User: The target is a copper-binding protein from Alphaproteobacteria.

Target sequence: MTNIKALLTAATIFSAVSFTAHAQEFTRGTVKEIKADQEKVTVIHEELANLDMPAMTMVFNVADPAMLEQMSEGSEILFVADRVRGKLTIVDIQ

Starting minibinder sequence: SNEEKRFLRYFRKKYLEMQAEGEYMSEDSLYKIAREFTGSDDPVILDRYFAIQMRWLASGNFQ

Backbone model:
């Protein structure tokens, strides 16, 4: 008697689990103050829905100090913020 | 709750003091305020108070 269960188990393992990388939404903000020595930036930002944060002025760390070179006090940025090792951090800018 | 109301009075005072000094809110300052009020370093407690702070800031009521 042929074991039908063995024929069925190979067919189901890799139905497409698509790891879609969801593009994180960029948030608009204005750079208020850069403290390069502390690797921090103060941003007047629109709502950060991914962090349940309202529009406010907030101090962020940066994931890469090179990001600070892409900013100027008074300029507008489009950025993504997230917690990195529990700290509010800008992890991407346009 | 009565504890949340007492916390918000404390938080509002600290928030206004920082604004008067030209200091901006950071995660460190927000958690420091919660630690001062609660006397606790328990992250579950501190995260609860962070959420209360965010709700108050979202309300726009800084008076």

Expert: Every structure and outcome here is computed by prediction, and none is measured in an experiment.

User: The first variant carries Tyr24Trp, Asp28Ser, Phe50Arg and Met54Ile. In the starting binder, Tyr24 lies against target Lys32, Glu33, Thr42 and Thr57, and Asp28 forms a salt bridge with target Lys87. Phe50 grazes target Arg83, while Met54 rests on target Met53, Pro54 and Met56. What do these substitutions do to the interaction?

Expert: They are predicted to loosen it. The binder adopts a different pose, with Trp24 against target Leu51, Met53, Arg83 and Leu88. Ser28 only brushes target Asp52, Arg50 has no stable partner, and Ile54 keeps just target Pro54. The lost salt bridge and packing may both matter, but no single substitution can be blamed.

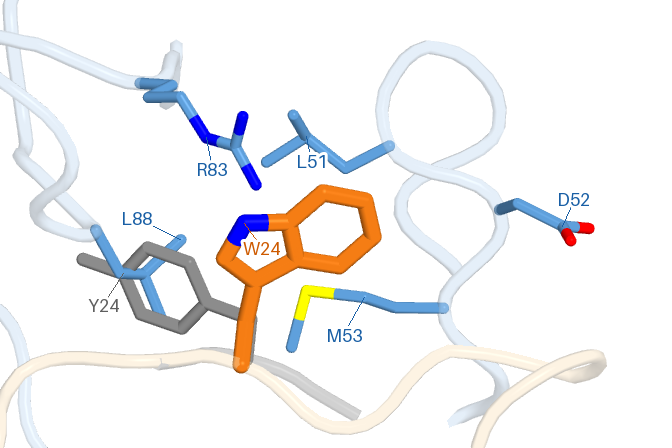
Tyr24Trp, with the old binder overlaid on the new pose, showing the old side chain in gray, the new in orange, and target Leu51, Asp52, Met53, Arg83 and Leu88 in blue. Here and below, any dashes link polar atoms that lie close in one sampled model; a bond that most other predictions lack is treated as absent in the text.

User: Would you expect Tyr24Phe alone, at the contact with target Lys32, Glu33, Thr42 and Thr57, to help the starting binder engage?

Expert: No, predicted engagement seems unaffected. Phenylalanine meets the same target residues, suggesting that the tyrosine hydroxyl adds little. Tyr24 stays.

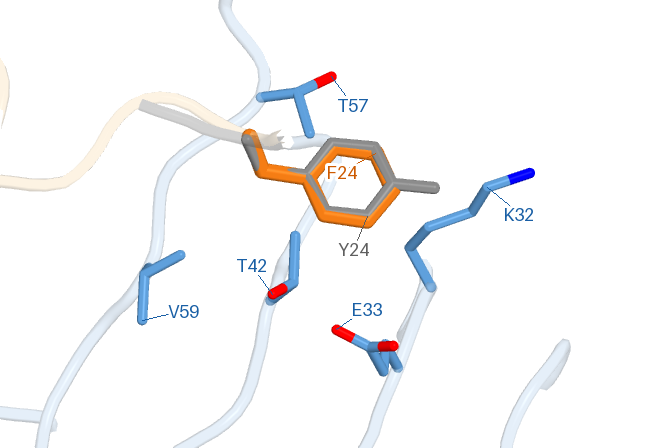
Tyr24Phe beside target Lys32, Glu33, Thr42 and Thr57.

User: Ala58, in the binder's third helix, sits against target Pro54. Does Ala58Val disrupt association?

Expert: Yes, predicted association is severely disrupted, and the binder can no longer be placed reliably. Alanine may fit a spot too tight for a branched side chain.

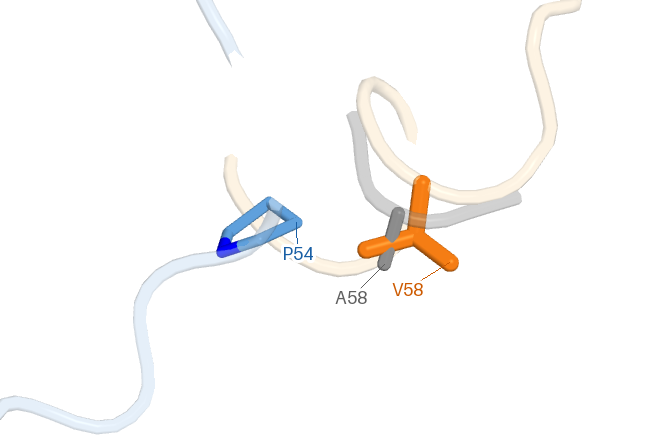
Ala58Val with target Pro54.

User: In the binder's loop, Tyr24 contacts the patch around target Lys32, and Met25 forms a backbone hydrogen bond with target Val59. Binder Met54 and Leu57 both touch target Met56. Does a variant with Tyr24His, Met25Gln, Met54Val and Leu57Thr show enhanced affinity?

Expert: No, predicted affinity is diminished. The pose is too uncertain to read contacts from, though smaller or more polar side chains plausibly give up hydrophobic packing.

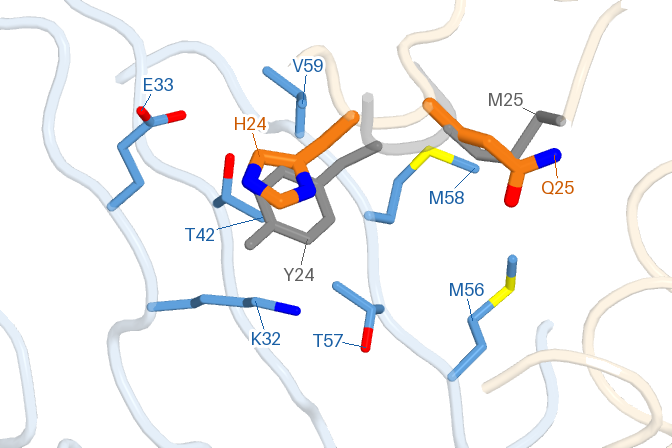
Tyr24His and Met25Gln with target Lys32, Thr42, Met56 and Val59.

User: What does Ala58Trp, again at the contact with target Pro54, do to the interaction?

Expert: It loosens the modelled interaction and leaves no dependable pose. This also suggests limited room, although tryptophan costs less than valine, so size alone is not the explanation.

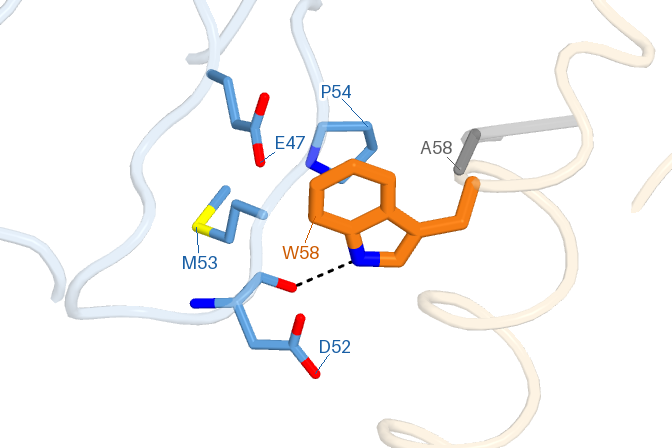
Ala58Trp with target Glu47, Asp52, Met53 and Pro54.

User: Phe50, in the binder's third helix, only skims target Arg83. Would you expect Phe50Trp to help engagement?

Expert: Yes, it is predicted to help greatly. Trp50 reaches target Leu88, although binder Met54 loses touch with target Met56. The larger ring probably covers hydrophobic surface that phenylalanine leaves unused. This variant becomes the best design so far.

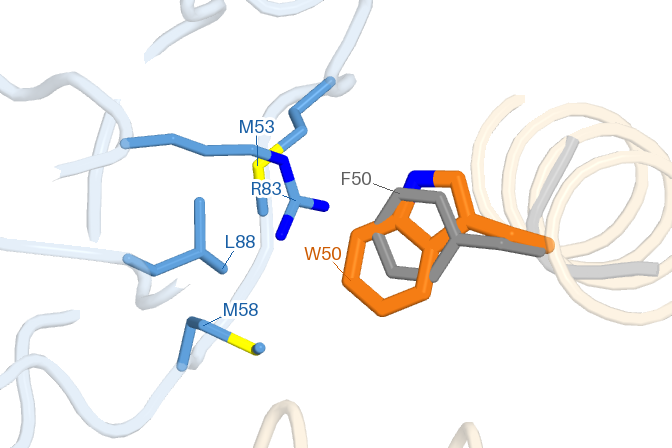
Phe50Trp among target Met53, Met58, Arg83 and Leu88.

User: Binder Trp50 now rests on target Leu88, and Tyr24 remains on the patch around target Lys32. Does combining Tyr24Trp with Trp50Ile disrupt association?

Expert: Yes, computed association is badly disrupted, and no trustworthy pose emerges. Removing the large ring at position 50 is a likely cause, but Trp24 may contribute.

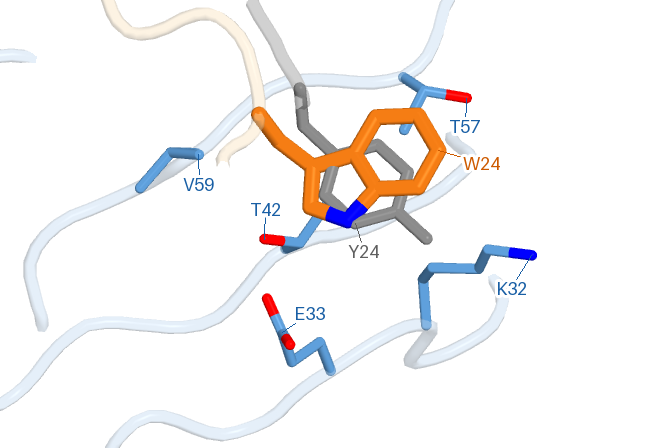
Tyr24Trp with target Lys32, Glu33, Thr42 and Thr57.

User: Glu27, in the binder's second helix, forms a salt bridge with target Arg83, touches target Leu88 and hydrogen bonds to its backbone. Does Glu27Ser, with Tyr24Val beside target Lys32 and Glu33, enhance affinity over the best design so far?

Expert: No, predicted affinity is greatly diminished. Ser27 keeps the backbone bond but loses the salt bridge, and Val24 lies against target Thr42, Thr57, Met58 and Val59. Binder Met25 and Tyr31 gain contacts, while binder Leu30 and Met54 lose some. The gains apparently cannot replace the charge pair and the lost packing.

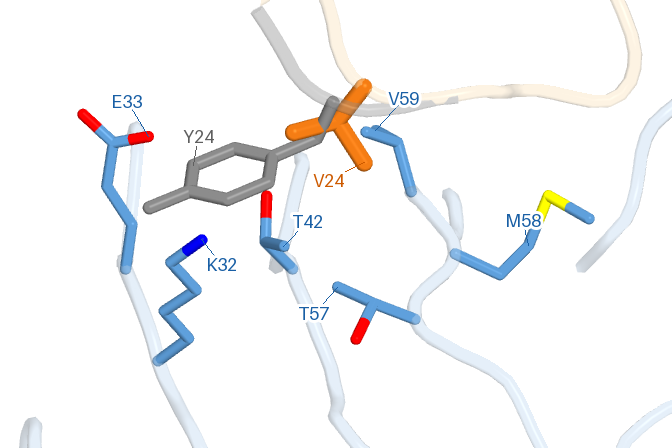
Tyr24Val near target Lys32, Thr42, Thr57, Met58 and Val59.

User: Glu21, in the binder's first helix, has no lasting target contact, while Tyr24 touches target Lys32, Glu33, Thr42 and Thr57. What do Glu21Arg and Tyr24Asp do to the interaction?

Expert: They tighten the predicted interaction, and both are carried forward. Asp24 forms a salt bridge with target Lys32 and touches target Thr42, while Arg21 finds no steady partner. Binder Met25 and Met54 gain contact with target Met56, and Glu27 with target Lys87, though Leu30 slips from target Met58. The new charge pair plausibly outweighs repulsion from nearby target Glu33, but the two substitutions are not tested separately.

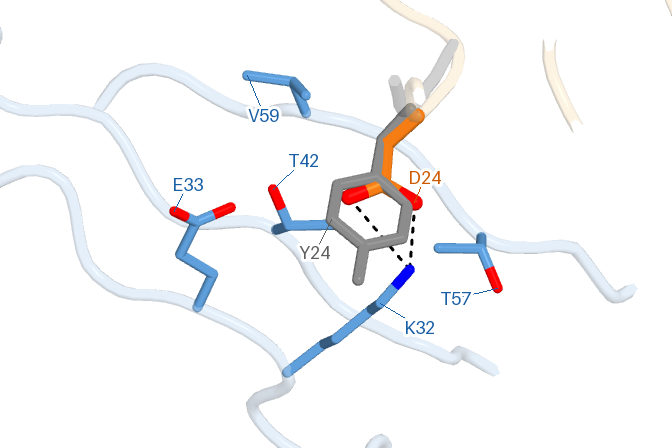
Tyr24Asp beside target Lys32, Glu33 and Thr42.

User: Binder Glu27 now pairs with target Arg83 and lies along target Lys87 and Leu88. Would you expect Glu27Ser on its own to help?

Expert: No, it is expected to hinder engagement. Serine still bonds to the backbone of target Leu88, but the salt bridge goes, along with some packing by binder Trp50 and Met54. New links, including Asp28 to target Lys87 and Tyr31 to target Arg83, do not compensate. Glutamate's reach and negative charge probably both suit the arginine.

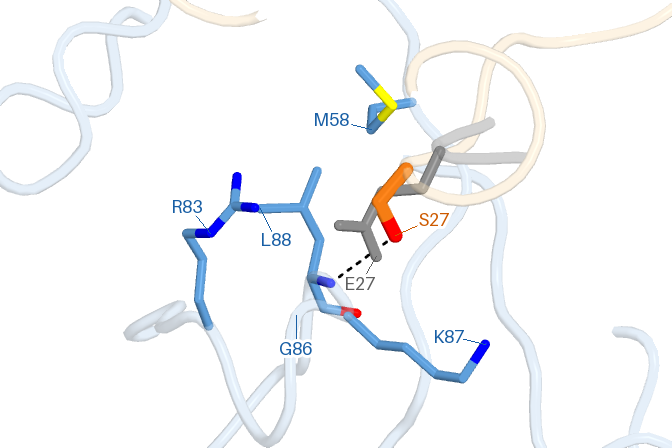
Glu27Ser near target Arg83, Lys87 and Leu88.

User: Leu57, in the binder's third helix, leans on target Met56, whereas binder Thr38, Val44 and Ile52 make no consistent target contact. Do Thr38Ser, Val44Ala, Ile52Met and Leu57Phe together disrupt association?

Expert: No, predicted association is promoted, making this the best design so far. Phe57 stays on target Met56, and the other three still lack partners. Binder Asp24 gains a hydrogen bond to target Thr42 and Asp28 a salt bridge to target Lys87, while Met25 and Glu27 shed some packing. Aromatic rings often sit well against methionine, so Phe57 is a plausible contributor, though its effect is not isolated.

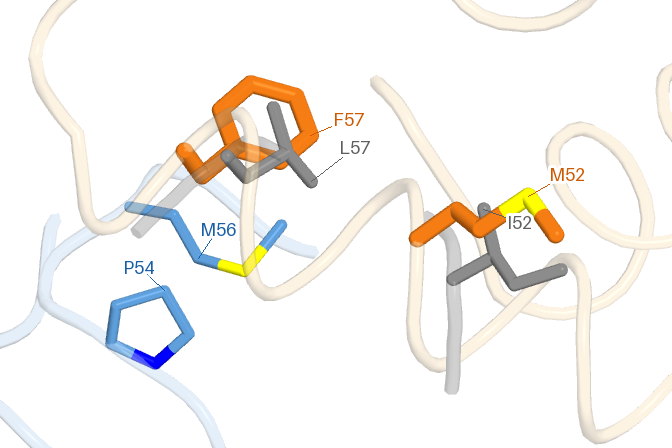
Leu57Phe and Ile52Met with target Pro54 and Met56.

User: Binder Asp24 now holds target Lys32 and Thr42, Trp50 covers target Met53, Met58 and Leu88, Phe57 meets target Met56, and Arg21 has no partner. Does reverting them with Arg21Glu, Asp24Tyr, Trp50Phe and Phe57Leu enhance affinity?

Expert: No, computed affinity falls sharply. Tyr24 touches target Lys32, Thr42 and Thr57 without the polar bonds, Phe50 merely grazes target Arg83, and Leu57 still meets target Met56. The loss fits the earlier gains and suggests that Ser38, Ala44 and Met52 cannot sustain the binder's improvement alone.

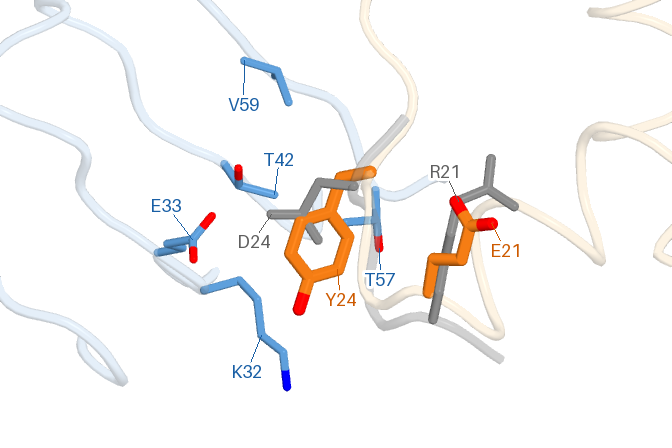
Asp24Tyr and Arg21Glu with target Lys32, Glu33, Thr42 and Thr57.

User: Binder Phe57 and Ala58 rest on target Met56 and Pro54, respectively. What do Phe57Ile and Ala58Ile do to the interaction?

Expert: They loosen it greatly in the prediction. Both isoleucines touch target Pro54 and Ile57 retains target Met56, but binder Asp24 loses its hydrogen bond to target Thr42. Branching near the backbone may crowd this spot or strain the helix, as Ala58Val also suggests.

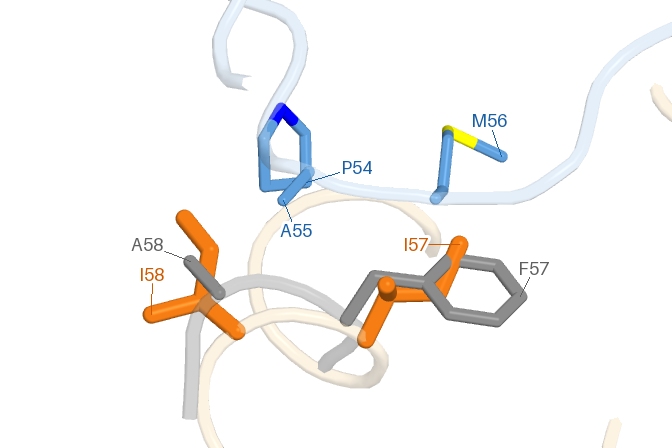
Phe57Ile and Ala58Ile beside target Pro54, Ala55 and Met56.

User: Met54, in the binder's third helix, nestles against target Met53, Pro54 and Met56. Would you expect Met54His to help engagement?

Expert: No, it is predicted to hinder engagement severely. His54 keeps target Met53 and Pro54 but misses Met56, and binder Asp24, Glu27 and Trp50 also lose contacts. A rigid, polar ring probably suits this greasy patch less well than flexible methionine.

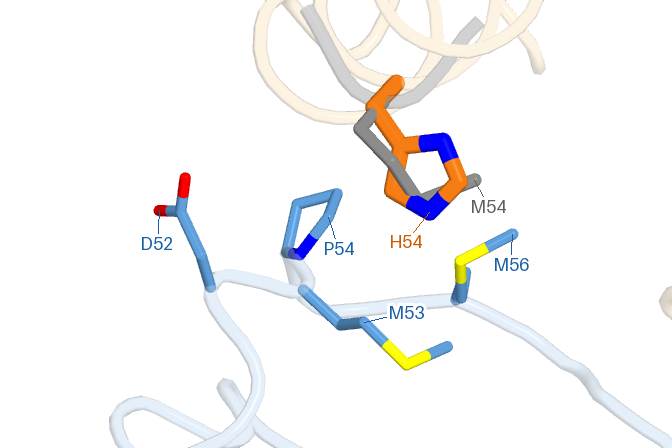
Met54His near target Asp52, Met53, Pro54 and Met56.

User: Tyr31, in the binder's second helix, makes only glancing contact with target Arg83. Does Tyr31Phe disrupt association?

Expert: No, modelled association is essentially unaffected. Phe31 has no stable target contact, and binder Asp24 loses some packing against target Lys32. The hydroxyl seems dispensable here, but the substitution is not kept.

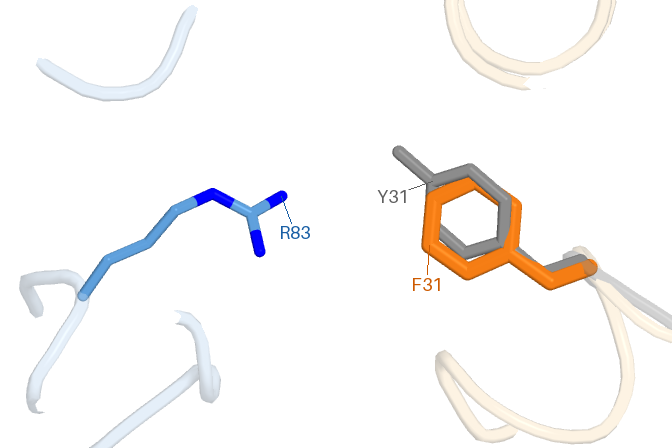
Tyr31Phe with target Arg83.

User: Leu30, in the same helix, now just brushes target Met58, and binder Phe57 lies on target Met56. Does the variant with Leu30Thr and Phe57Met show enhanced affinity?

Expert: No, predicted affinity is much diminished. Thr30 has no steady partner, Met57 still touches target Met56, and binder Asp24 loses its hydrogen bond to target Thr42. These modest contact changes do not readily explain so large a drop.

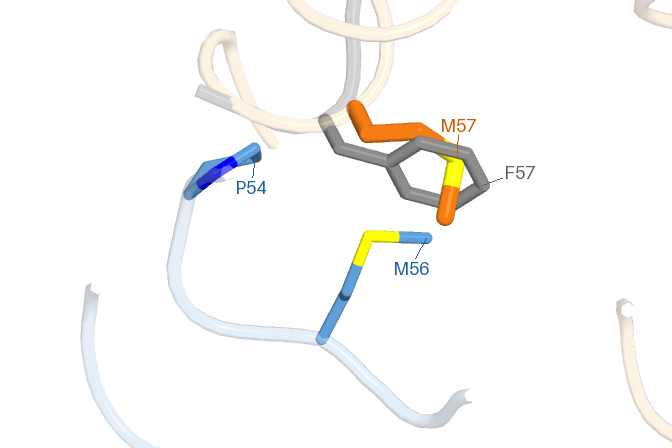
Phe57Met beside target Pro54 and Met56.

User: Binder Asp24 bonds to target Lys32 and Thr42, Met25 and Ser26 meet target Val59, and Ala58 touches target Pro54. What do Asp24Asn, Met25Leu, Ser26Trp and Ala58Met do to the interaction?

Expert: They are predicted to loosen it greatly. Asn24 hydrogen bonds to target Lys32, Glu33 and Thr42, and Leu25 keeps the backbone bond. Trp26 lies on target Lys40 and Val59, and binder Met58 on target Pro54. Contacts remain plentiful, so the missing salt bridge or the added bulk at positions 26 and 58 may be responsible.

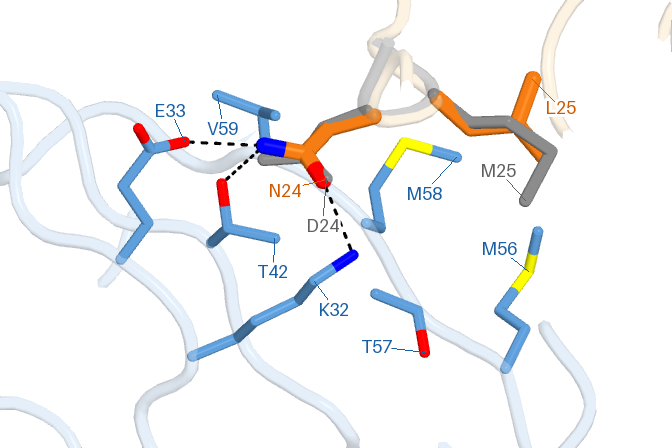
Asp24Asn and Met25Leu near target Lys32, Glu33, Thr42 and Val59.

User: Binder Met25 bonds through its backbone to target Val59, Trp50 covers target Met53, Met58 and Leu88, and binder Arg21 and Ala44 lack target partners. Would you expect Arg21Glu, Met25Pro, Ala44Val and Trp50Tyr to help?

Expert: No, predicted engagement is about the same, so none is kept. Pro25 preserves the backbone bond and adds contact with target Met56, while Tyr50 only skims target Met53, Met58 and Arg83. Binder Asp24, Glu27 and Asp28 lose polar bonds, though the first two gain packing. Gains may offset losses, but the contacts do not clearly explain the tolerance.

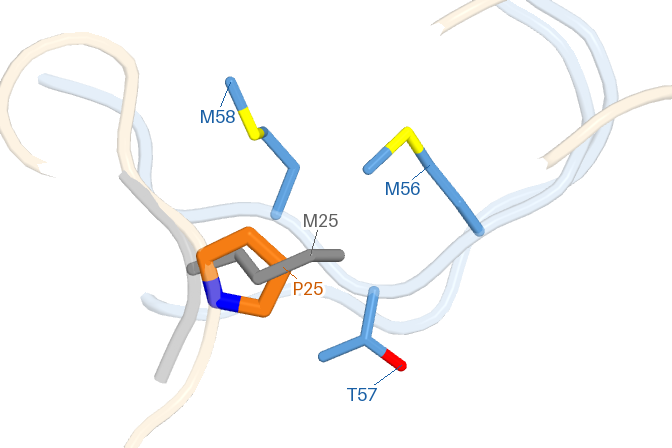
Met25Pro beside target Met56, Thr57 and Met58.

User: Which design is best overall, and what does this target want from a binder?

Expert: The best carries Glu21Arg, Tyr24Asp, Thr38Ser, Val44Ala, Phe50Trp, Ile52Met and Leu57Phe. It is predicted to bind far better than the starting design, with a confidently modelled interface.

Final sequence: SNEEKRFLRYFRKKYLEMQARGEDMSEDSLYKIAREFSGSDDPAILDRYWAMQMRWFASGNFQ

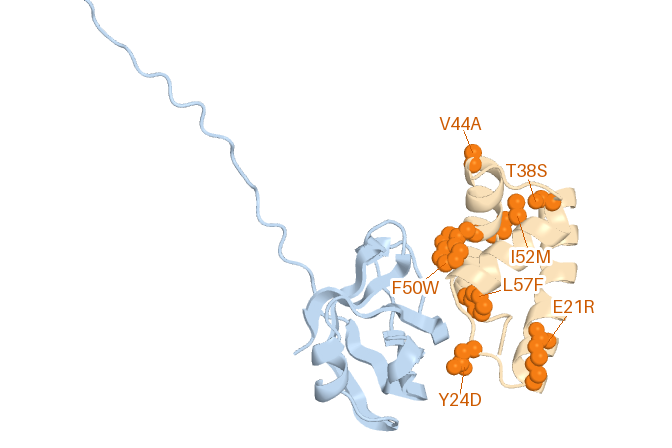
The whole final complex, with the target in pale blue, the binder in pale orange, and side chains that differ from the start as orange spheres.

The predictions favor a hydrophobic face on the binder's third helix, covering target Met53, Pro54, Met56, Met58 and Leu88. Tryptophan at binder position 50 gives the clearest single gain, although tyrosine is tolerated in one combination. Flexible methionine suits position 54 and small alanine suits 58, while the support for phenylalanine at 57 comes only from combined substitutions.

Around that face, they favor acidic binder residues opposite basic target ones: Glu27 with Arg83 and, less certainly, Asp24 with Lys32 and Asp28 with Lys87. Binder position 25 supplies a backbone hydrogen bond to target Val59 that survives with methionine, leucine or proline. The predictions argue against enlarging binder Ala58, putting histidine at position 54 or shortening Glu27 to serine.